User: What surface does this nanobody cover on its target, the aminoglycoside phosphotransferase domain-containing protein from Bacillus sp. KH172YL63?

Target: MPVPIVHQVKEVDRYAVMVLDWVDGKTVVQHLLERPGDAHVIGGEFGEMQAALHRLPLNFEPSGEGDWLTAETPAEKELFIHLNTGDRSYLHLDYHPLNVMLSERGIIDWTNFALGDYRFDLARTLSILEIHGGQYFSEEVLHSFITGWKEGYKSKRGSIGKLTSYIAWAGERMKRDLGDSMDKEVEARIDDWVHKQRGEGF

Starting binder: QVQLQESGGGLVQAGGSLRLSCAASGSIAGFKLLGWYRQAPGKQRELVAVIYDTTGDYADSVKGRFTISRDNAKNTVYLQMDSLRPEDTAVYYCNANKNGSFYKAYWGQGTQVTVSS

Backbone model:
Amino acid sequence: MPVPIVHQVKEVDRYAVMVLDWVDGKTVVQHLLERPGDAHVIGGEFGEMQAALHRLPLNFEPSGEGDWLTAETPAEKELFIHLNTGDRSYLHLDYHPLNVMLSERGIIDWTNFALGDYRFDLARTLSILEIHGGQYFSEEVLHSFITGWKEGYKSKRGSIGKLTSYIAWAGERMKRDLGDSMDKEVEARIDDWVHKQRGEGF
Amino acid sequence: QVQLQESGGGLVQAGGSLRLSCAASGSIAGFKLLGWYRQAPGKQRELVAVIYDTTGDYADSVKGRFTISRDNAKNTVYLQMDSLRPEDTAVYYCNANKNGSFYKAYWGQGTQVTVSS
Repeated sequence: MPVPIVHQVKEVDRYAVMVLDWVDGKTVVQHLLERPGDAHVIGGEFGEMQAALHRLPLNFEPSGEGDWLTAETPAEKELFIHLNTGDRSYLHLDYHPLNVMLSERGIIDWTNFALGDYRFDLARTLSILEIHGGQYFSEEVLHSFITGWKEGYKSKRGSIGKLTSYIAWAGERMKRDLGDSMDKEVEARIDDWVHKQRGEGF
Repeated sequence: QVQLQESGGGLVQAGGSLRLSCAASGSIAGFKLLGWYRQAPGKQRELVAVIYDTTGDYADSVKGRFTISRDNAKNTVYLQMDSLRPEDTAVYYCNANKNGSFYKAYWGQGTQVTVSS
């Protein structure tokens, strides 16, 4: 029964490309829907896996040409003055329940891959879950999952640096990722989320 | 932008069968996650069945009674519902995730299923 294995990371046509095997297994989405009472435990495993990714020794040197983190809008450039100040880690930048299976090699869809401060990945994951998670999960399940995620991540990483500016970045980056698909209602939801998060910690 | 339209709902006696269809306005061949969800009045939306790529899975309450399938040539997802019970009464929605994206998912408008005792 094959699972995704990260065989290597290499650059193809200005993109970092992960070489993976196909995986036959259940995503975190499937687990949460089948056993919602385990949401906190499932979140813990999800968080531990993300922390393990961020702790991997770096052995890849990208070309330095544009990646998913590259600031392109004036708002992103202003935010970047204060970002990316920690040690570099492997970043998934699309780490959410649909791209993760609870297995040793169950992280898929590395299209957004980059190297940078681990807080980019945390803020990105938080934005996806809190802005869009209600499409799949009840408020109770989602809250339990997010709480478990934070606890599981910290159990493997220890203390977390400030996320405030990374949260603002995640909002702006999501707007650009949505592009022409974003309307004023979606934009307002992103802005409201960013505003609300400035008063809350990880 | 993909639009999804459910059909096949209606009123049925307990023990009966219905087949729901979800027609997409575009190709579904590239969608990794397709599914059926339901919401009864005053309750939270819950998963009924999901097909991830080619592998189907089901909520425990419907296992053995419901079957999800897809027909990429017709751009349609189906839910075959057998041995229906009054507790299956709900609005049924289909959902499709474009290219595995968590937040670029599309939802249909829903179709009512009512199971009388």

Model: It covers several helices and neighboring loops, including target residues T27 to E34, H96 to L98, R124 to Y136 and M174 to L178. All structures and binding outcomes here are computed, not measured. Numbering runs sequentially along each chain, without an antibody scheme.

User: With the starting binder as the baseline, does D57->E reduce affinity?

Model: No, predicted affinity stays about the same. Binder D57, in CDR2, sits near the like charge of target E34. Glutamate has no lasting contact, and losing that close approach brings no evident benefit. D57 stays.

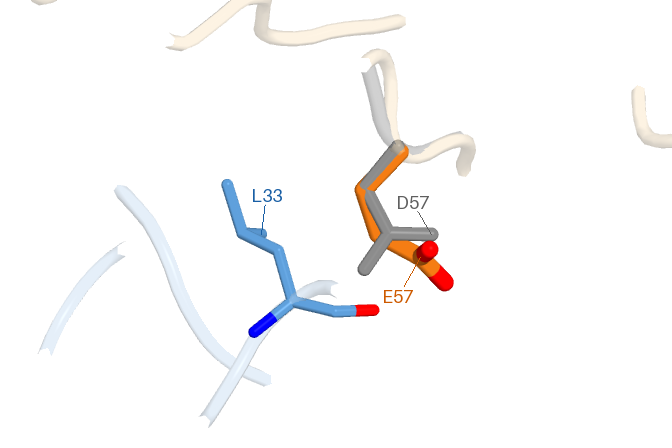
Binder D57->E near target L33, with the old binder overlaid on the new pose, the old side chain gray, the new orange and the target blue. In every panel, a dashed line is a polar contact in that particular model; a bond that most other predictions lack is treated as absent in the text.

User: Rank T55->H with F102->S against the baseline.

Model: The baseline is predicted to bind far more strongly, and it stays. Binder T55, in CDR2, only grazes target D24, but F102, in CDR3, nestles against target H96, P97, L98, I128, H132, G133 and Y136. The design has no reliable pose. Losing the large hydrophobic ring is a plausible cause, though the changes are not separated.

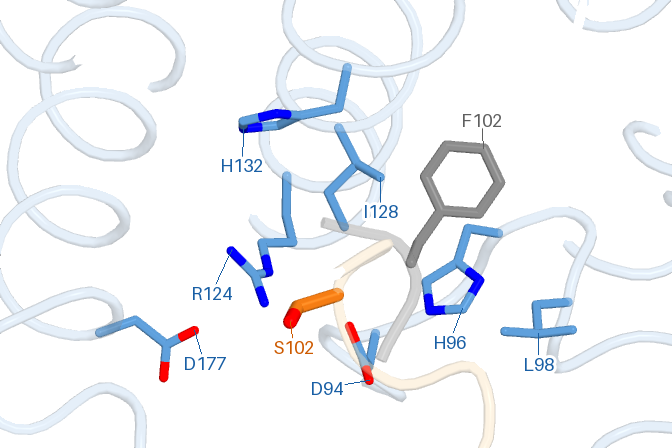
Binder F102->S overlaid on the earlier pose, near target H96, L98, I128 and H132.

User: Evaluate the effect of F102->Q alone.

Model: Predicted affinity drops sharply, so F102 stays. No dependable pose emerges, which suggests that a polar amide suits the greasy patch around target L98 and I128 poorly.

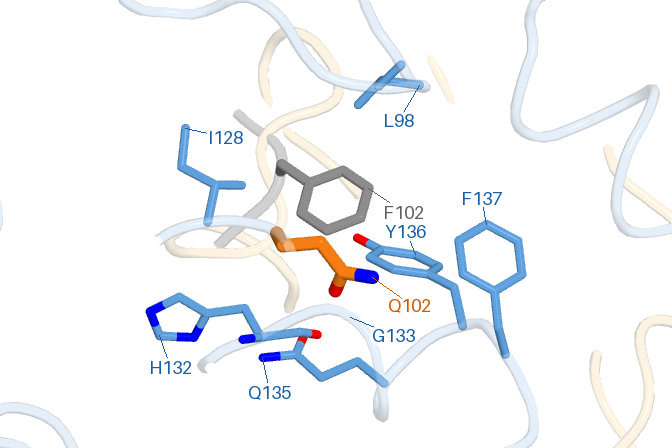
Binder F102->Q overlaid on the earlier pose, near target L98, I128, H132 and Y136.

User: What would you expect from L33->I, D57->E, N97->R and F102->W together?

Model: Expect much weaker binding, so none is kept. In the baseline, binder L33 in CDR1 rests on target L98, and binder N97 in CDR3 hydrogen-bonds to target Y136. Arginine and tryptophan may crowd this area, but without a trustworthy pose or separate changes, the cause is unresolved.

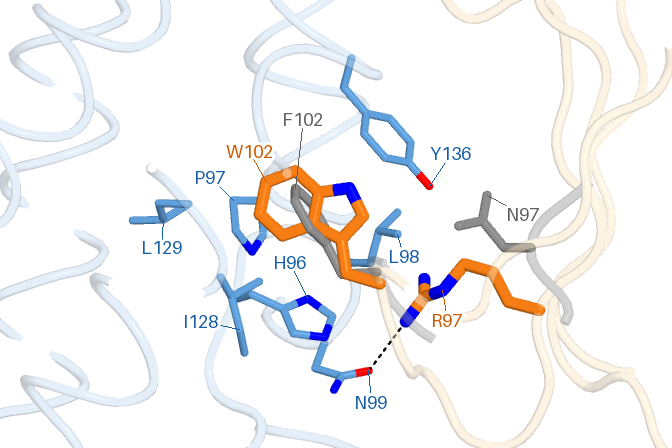
Binder F102->W and N97->R with target H96, L98, I128 and Y136.

User: Does Y103->L give better affinity than the baseline?

Model: No, predicted affinity is poorer. Binder Y103, in CDR3, hydrogen-bonds to target R124 and D177 and lies against I128, H132, M174 and L178. The leucine design cannot be placed reliably, so hydrophobicity alone seems insufficient here. Tyrosine stays.

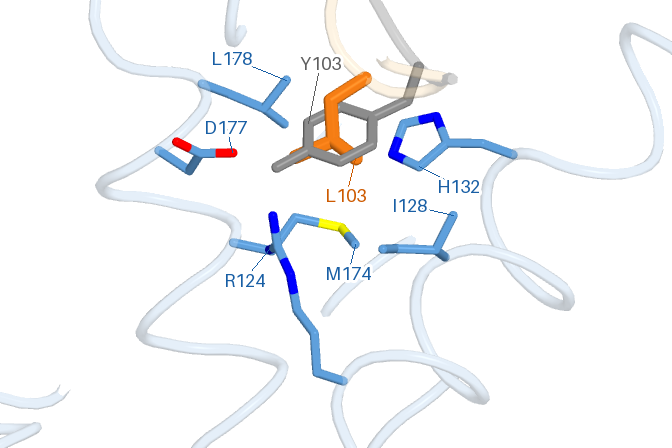
Binder Y103->L with target R124, I128, M174 and D177.

User: Do T55->V, N97->P, G100->N and F102->M together reduce affinity?

Model: No, they raise predicted affinity, and this design becomes the baseline. Where binder G100 in CDR3 only skims the surface, asparagine hydrogen-bonds to target N99 and the backbone of L98. Binder M102, flexible and nonpolar, keeps much of phenylalanine's packing, and Y52 gains contact with target Q30. Binder P97 gives up the hydrogen bond to target Y136, while V55 just brushes target E34. No single change can take the credit.

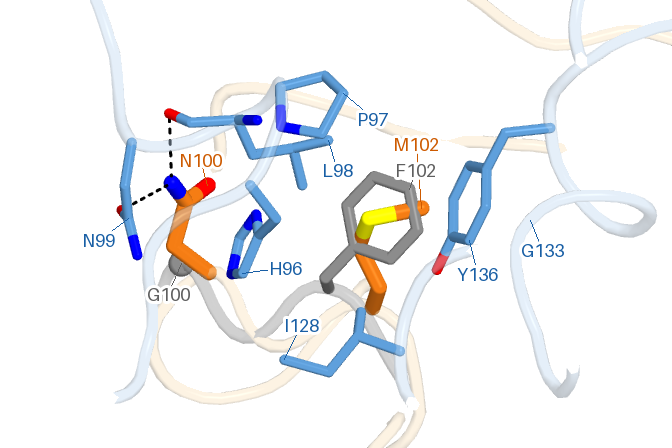
Binder F102->M and G100->N with target H96, L98, N99, I128 and Y136.

User: Which binds more strongly, P97->M or the baseline?

Model: The baseline, by prediction, so proline stays. Binder P97 hardly reaches target Y136, whereas methionine presses against both Y136 and L98. Packing also increases elsewhere, so the contacts do not explain the loss.

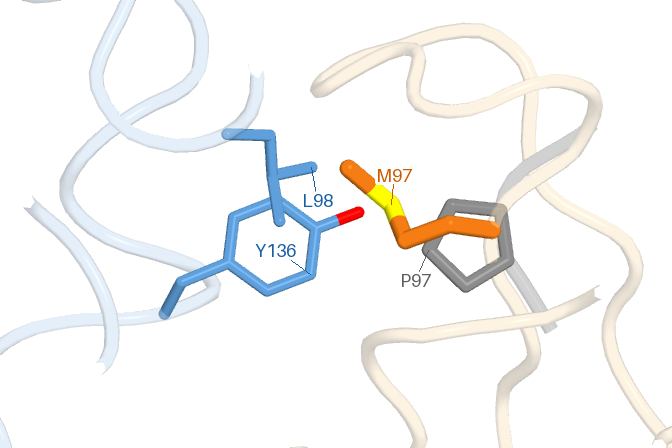
Binder P97->M with target L98 and Y136.

User: How does A105->S affect affinity?

Model: Predicted affinity increases, and serine joins the baseline. Binder A105, in CDR3, has no persistent contact, while serine lightly touches target Q135 and Y136. A small hydroxyl may suit these polar neighbors, though no specific bond accounts for the gain.

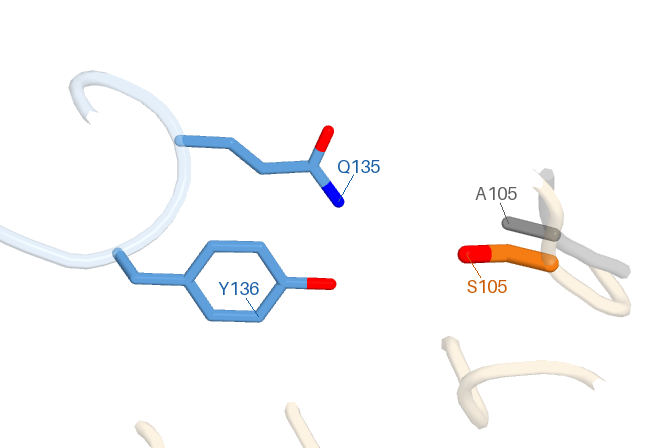
Binder A105->S with target Q135 and Y136.

User: What should I expect from G30->R with F31->S?

Model: Expect stronger binding, probably, and both enter the baseline. Neither CDR1 position holds a target contact before or after. Elsewhere, binder V55 gains packing against target L33, and binder N95 and N100 pick up hydrogen bonds to target Q135 and the L98 backbone, respectively. Binder K104 loses its salt bridge to target D177, and Y103 its packing against target L178. Any benefit seems indirect, perhaps through loop positioning.

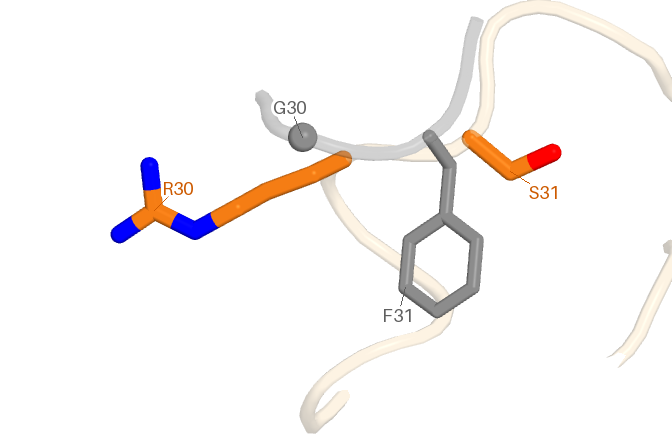
Binder G30->R and F31->S, with no target residue close enough to draw.

User: Does V55->P improve on the baseline?

Model: No, modeled affinity is poorer, so valine stays. It rests against target L33 and E34, and proline loses both contacts. Hydrogen bonds from binder N95 and N100 also disappear, despite some new contacts elsewhere. Proline's rigid backbone may shift how the binder sits.

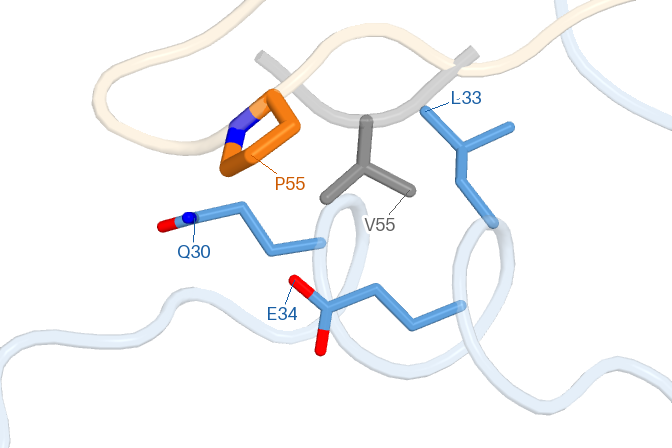
Binder V55->P with target Q30, L33 and E34.

User: Does L33->W with N100->L reduce affinity?

Model: Yes, predicted affinity falls steeply, and neither is kept. Binder L33 contacts target L98 and Y136, whereas tryptophan contacts V29 and Y136. Leucine at binder position 100 lacks asparagine's amide and loses the hydrogen bonds to target L98 and N99. Either the added bulk or the missing bonds could be responsible.

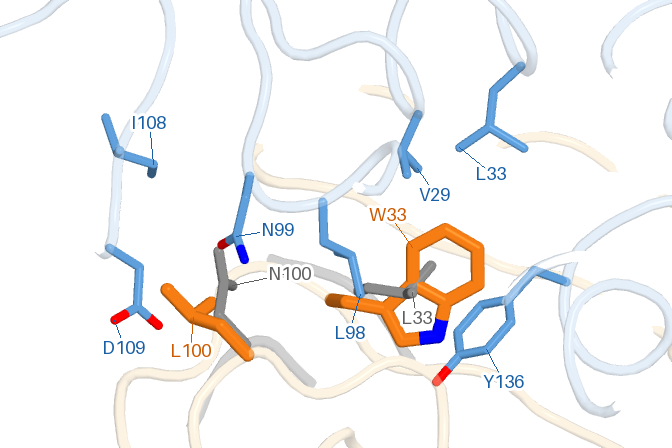
Binder N100->L and L33->W with target V29, L98, N99 and Y136.

User: How does N95->Q rank against the baseline?

Model: They look equivalent in predicted binding. Binder N95, in CDR3, hydrogen-bonds to target Q135 and Y136. The longer glutamine loses the first bond but keeps the second and adds packing against Y136, apparently an even trade. N95 stays.

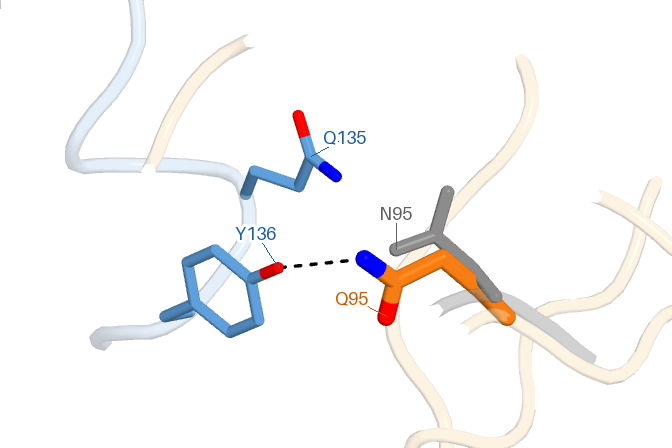
Binder N95->Q with target Q135 and Y136.

User: Evaluate I51->P, V55->Y, N100->D and Y103->F together.

Model: Computed affinity decreases greatly, and the baseline stands. There is no credible pose to inspect. Binder I51 only grazes target L33, but proline could distort CDR2, and tyrosine may be too large for V55's place against target L33 and E34. Aspartate adds charge where binder N100 makes hydrogen bonds, and phenylalanine removes the Y103 hydroxyl that likely bonds to target R124. Any of these could contribute.

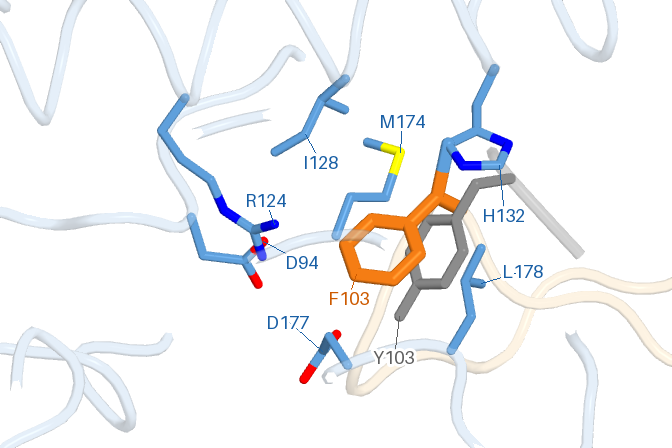
Binder Y103->F with target R124, H132, M174 and D177.

User: What would you expect with P97->G?

Model: Expect roughly unchanged binding. Binder P97 now leans on target L98, and glycine gives that up. Among other shifts, binder K32 comes against L98, which may compensate. Proline stays, though its contact seems dispensable.

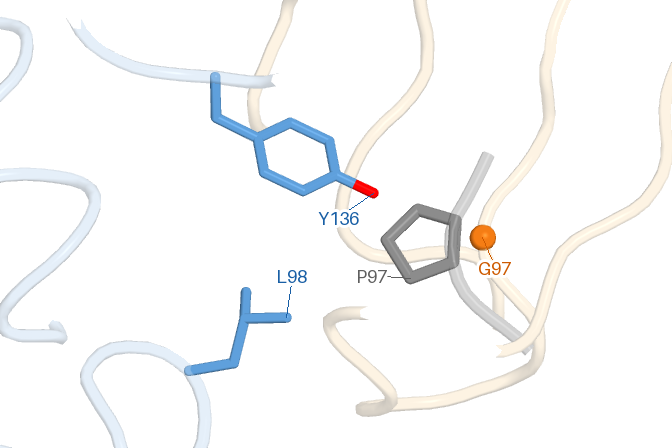
Binder P97->G with target L98 and Y136.

User: Do L33->P, I51->V, N95->T and S101->N give better affinity?

Model: No, predicted affinity is far poorer, and none carries forward. Binder T95 loses the hydrogen bonds to target Q135 and Y136, and binder P97 comes off target L98. Binder P33 keeps leucine's partners and adds target V29, while positions 51 and 101 touch only lightly before and after. Lost bonds or proline strain in CDR1 are possible causes.

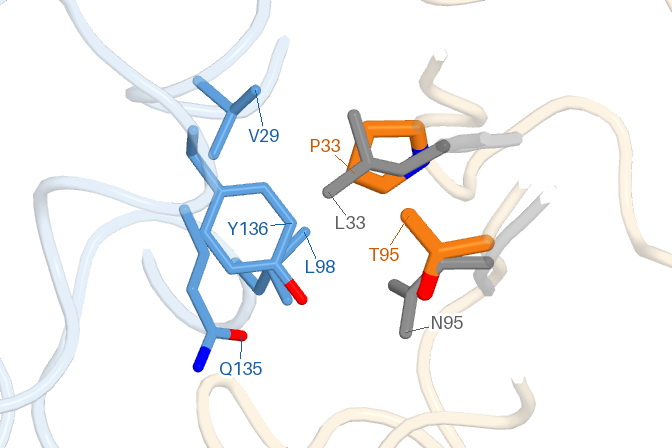
Binder L33->P and N95->T with target V29, L98, Q135 and Y136.

User: Does D57->G reduce affinity?

Model: No, predicted affinity is about level. Aspartate and glycine both just brush target L33, suggesting that this side chain contributes little. D57 stays.

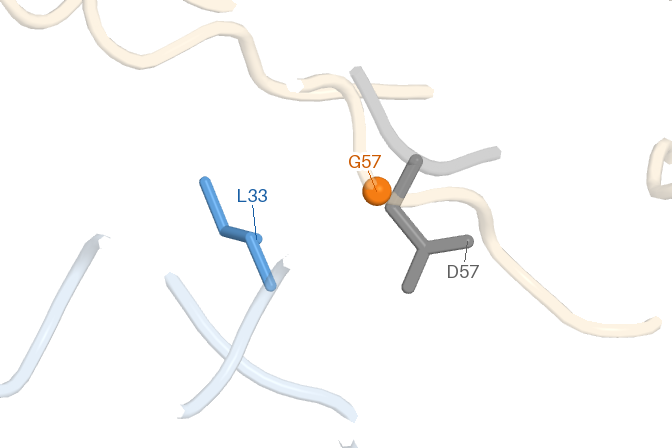
Binder D57->G with target L33.

User: Which design is best overall, and what does this target want from a binder?

Model: The best carries G30->R, F31->S, T55->V, N97->P, G100->N, F102->M and A105->S. It is predicted to bind far better than the start, with moderate confidence in its interface.

Final binder: QVQLQESGGGLVQAGGSLRLSCAASGSIARSKLLGWYRQAPGKQRELVAVIYDTVGDYADSVKGRFTISRDNAKNTVYLQMDSLRPEDTAVYYCNAPKNNSMYKSYWGQGTQVTVSS

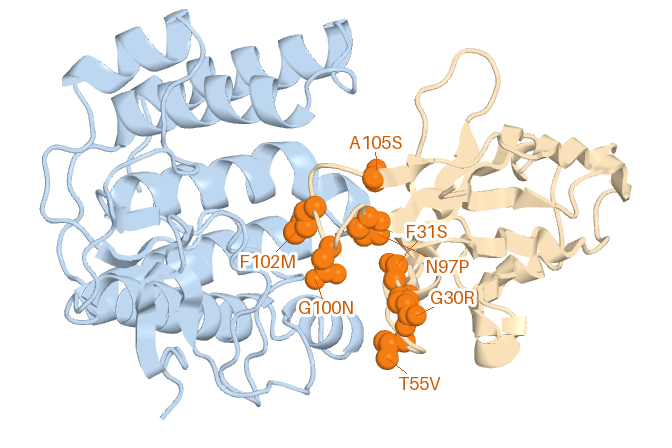
The final complex, with the target pale blue, the binder pale orange and side chains that differ from the start as orange spheres.

The predictions favor an interface carried mainly by CDR3. Binder position 102 suits a nonpolar methionine or phenylalanine against target H96, P97, L98 and I128. Position 103 suits tyrosine, which combines packing with a hydrogen bond to target R124. Amides fit binder position 95, beside target Y136, and position 100, beside target L98 and N99, although the evidence for 100 comes only from combined changes. Serine is favored over alanine at binder position 105.

Around that core, binder L33 covers target L98 and Y136, Y52 bonds to target T27, and V55 lies against target L33 and E34. Binder R30 and S31 help as a pair, while position 57 tolerates change.

The predictions argue against glutamine at binder position 102, leucine at 103, methionine at 97 and proline at 55. Serine or tryptophan at 102, and tryptophan or proline at 33, also deserve caution, though they appear only alongside other changes.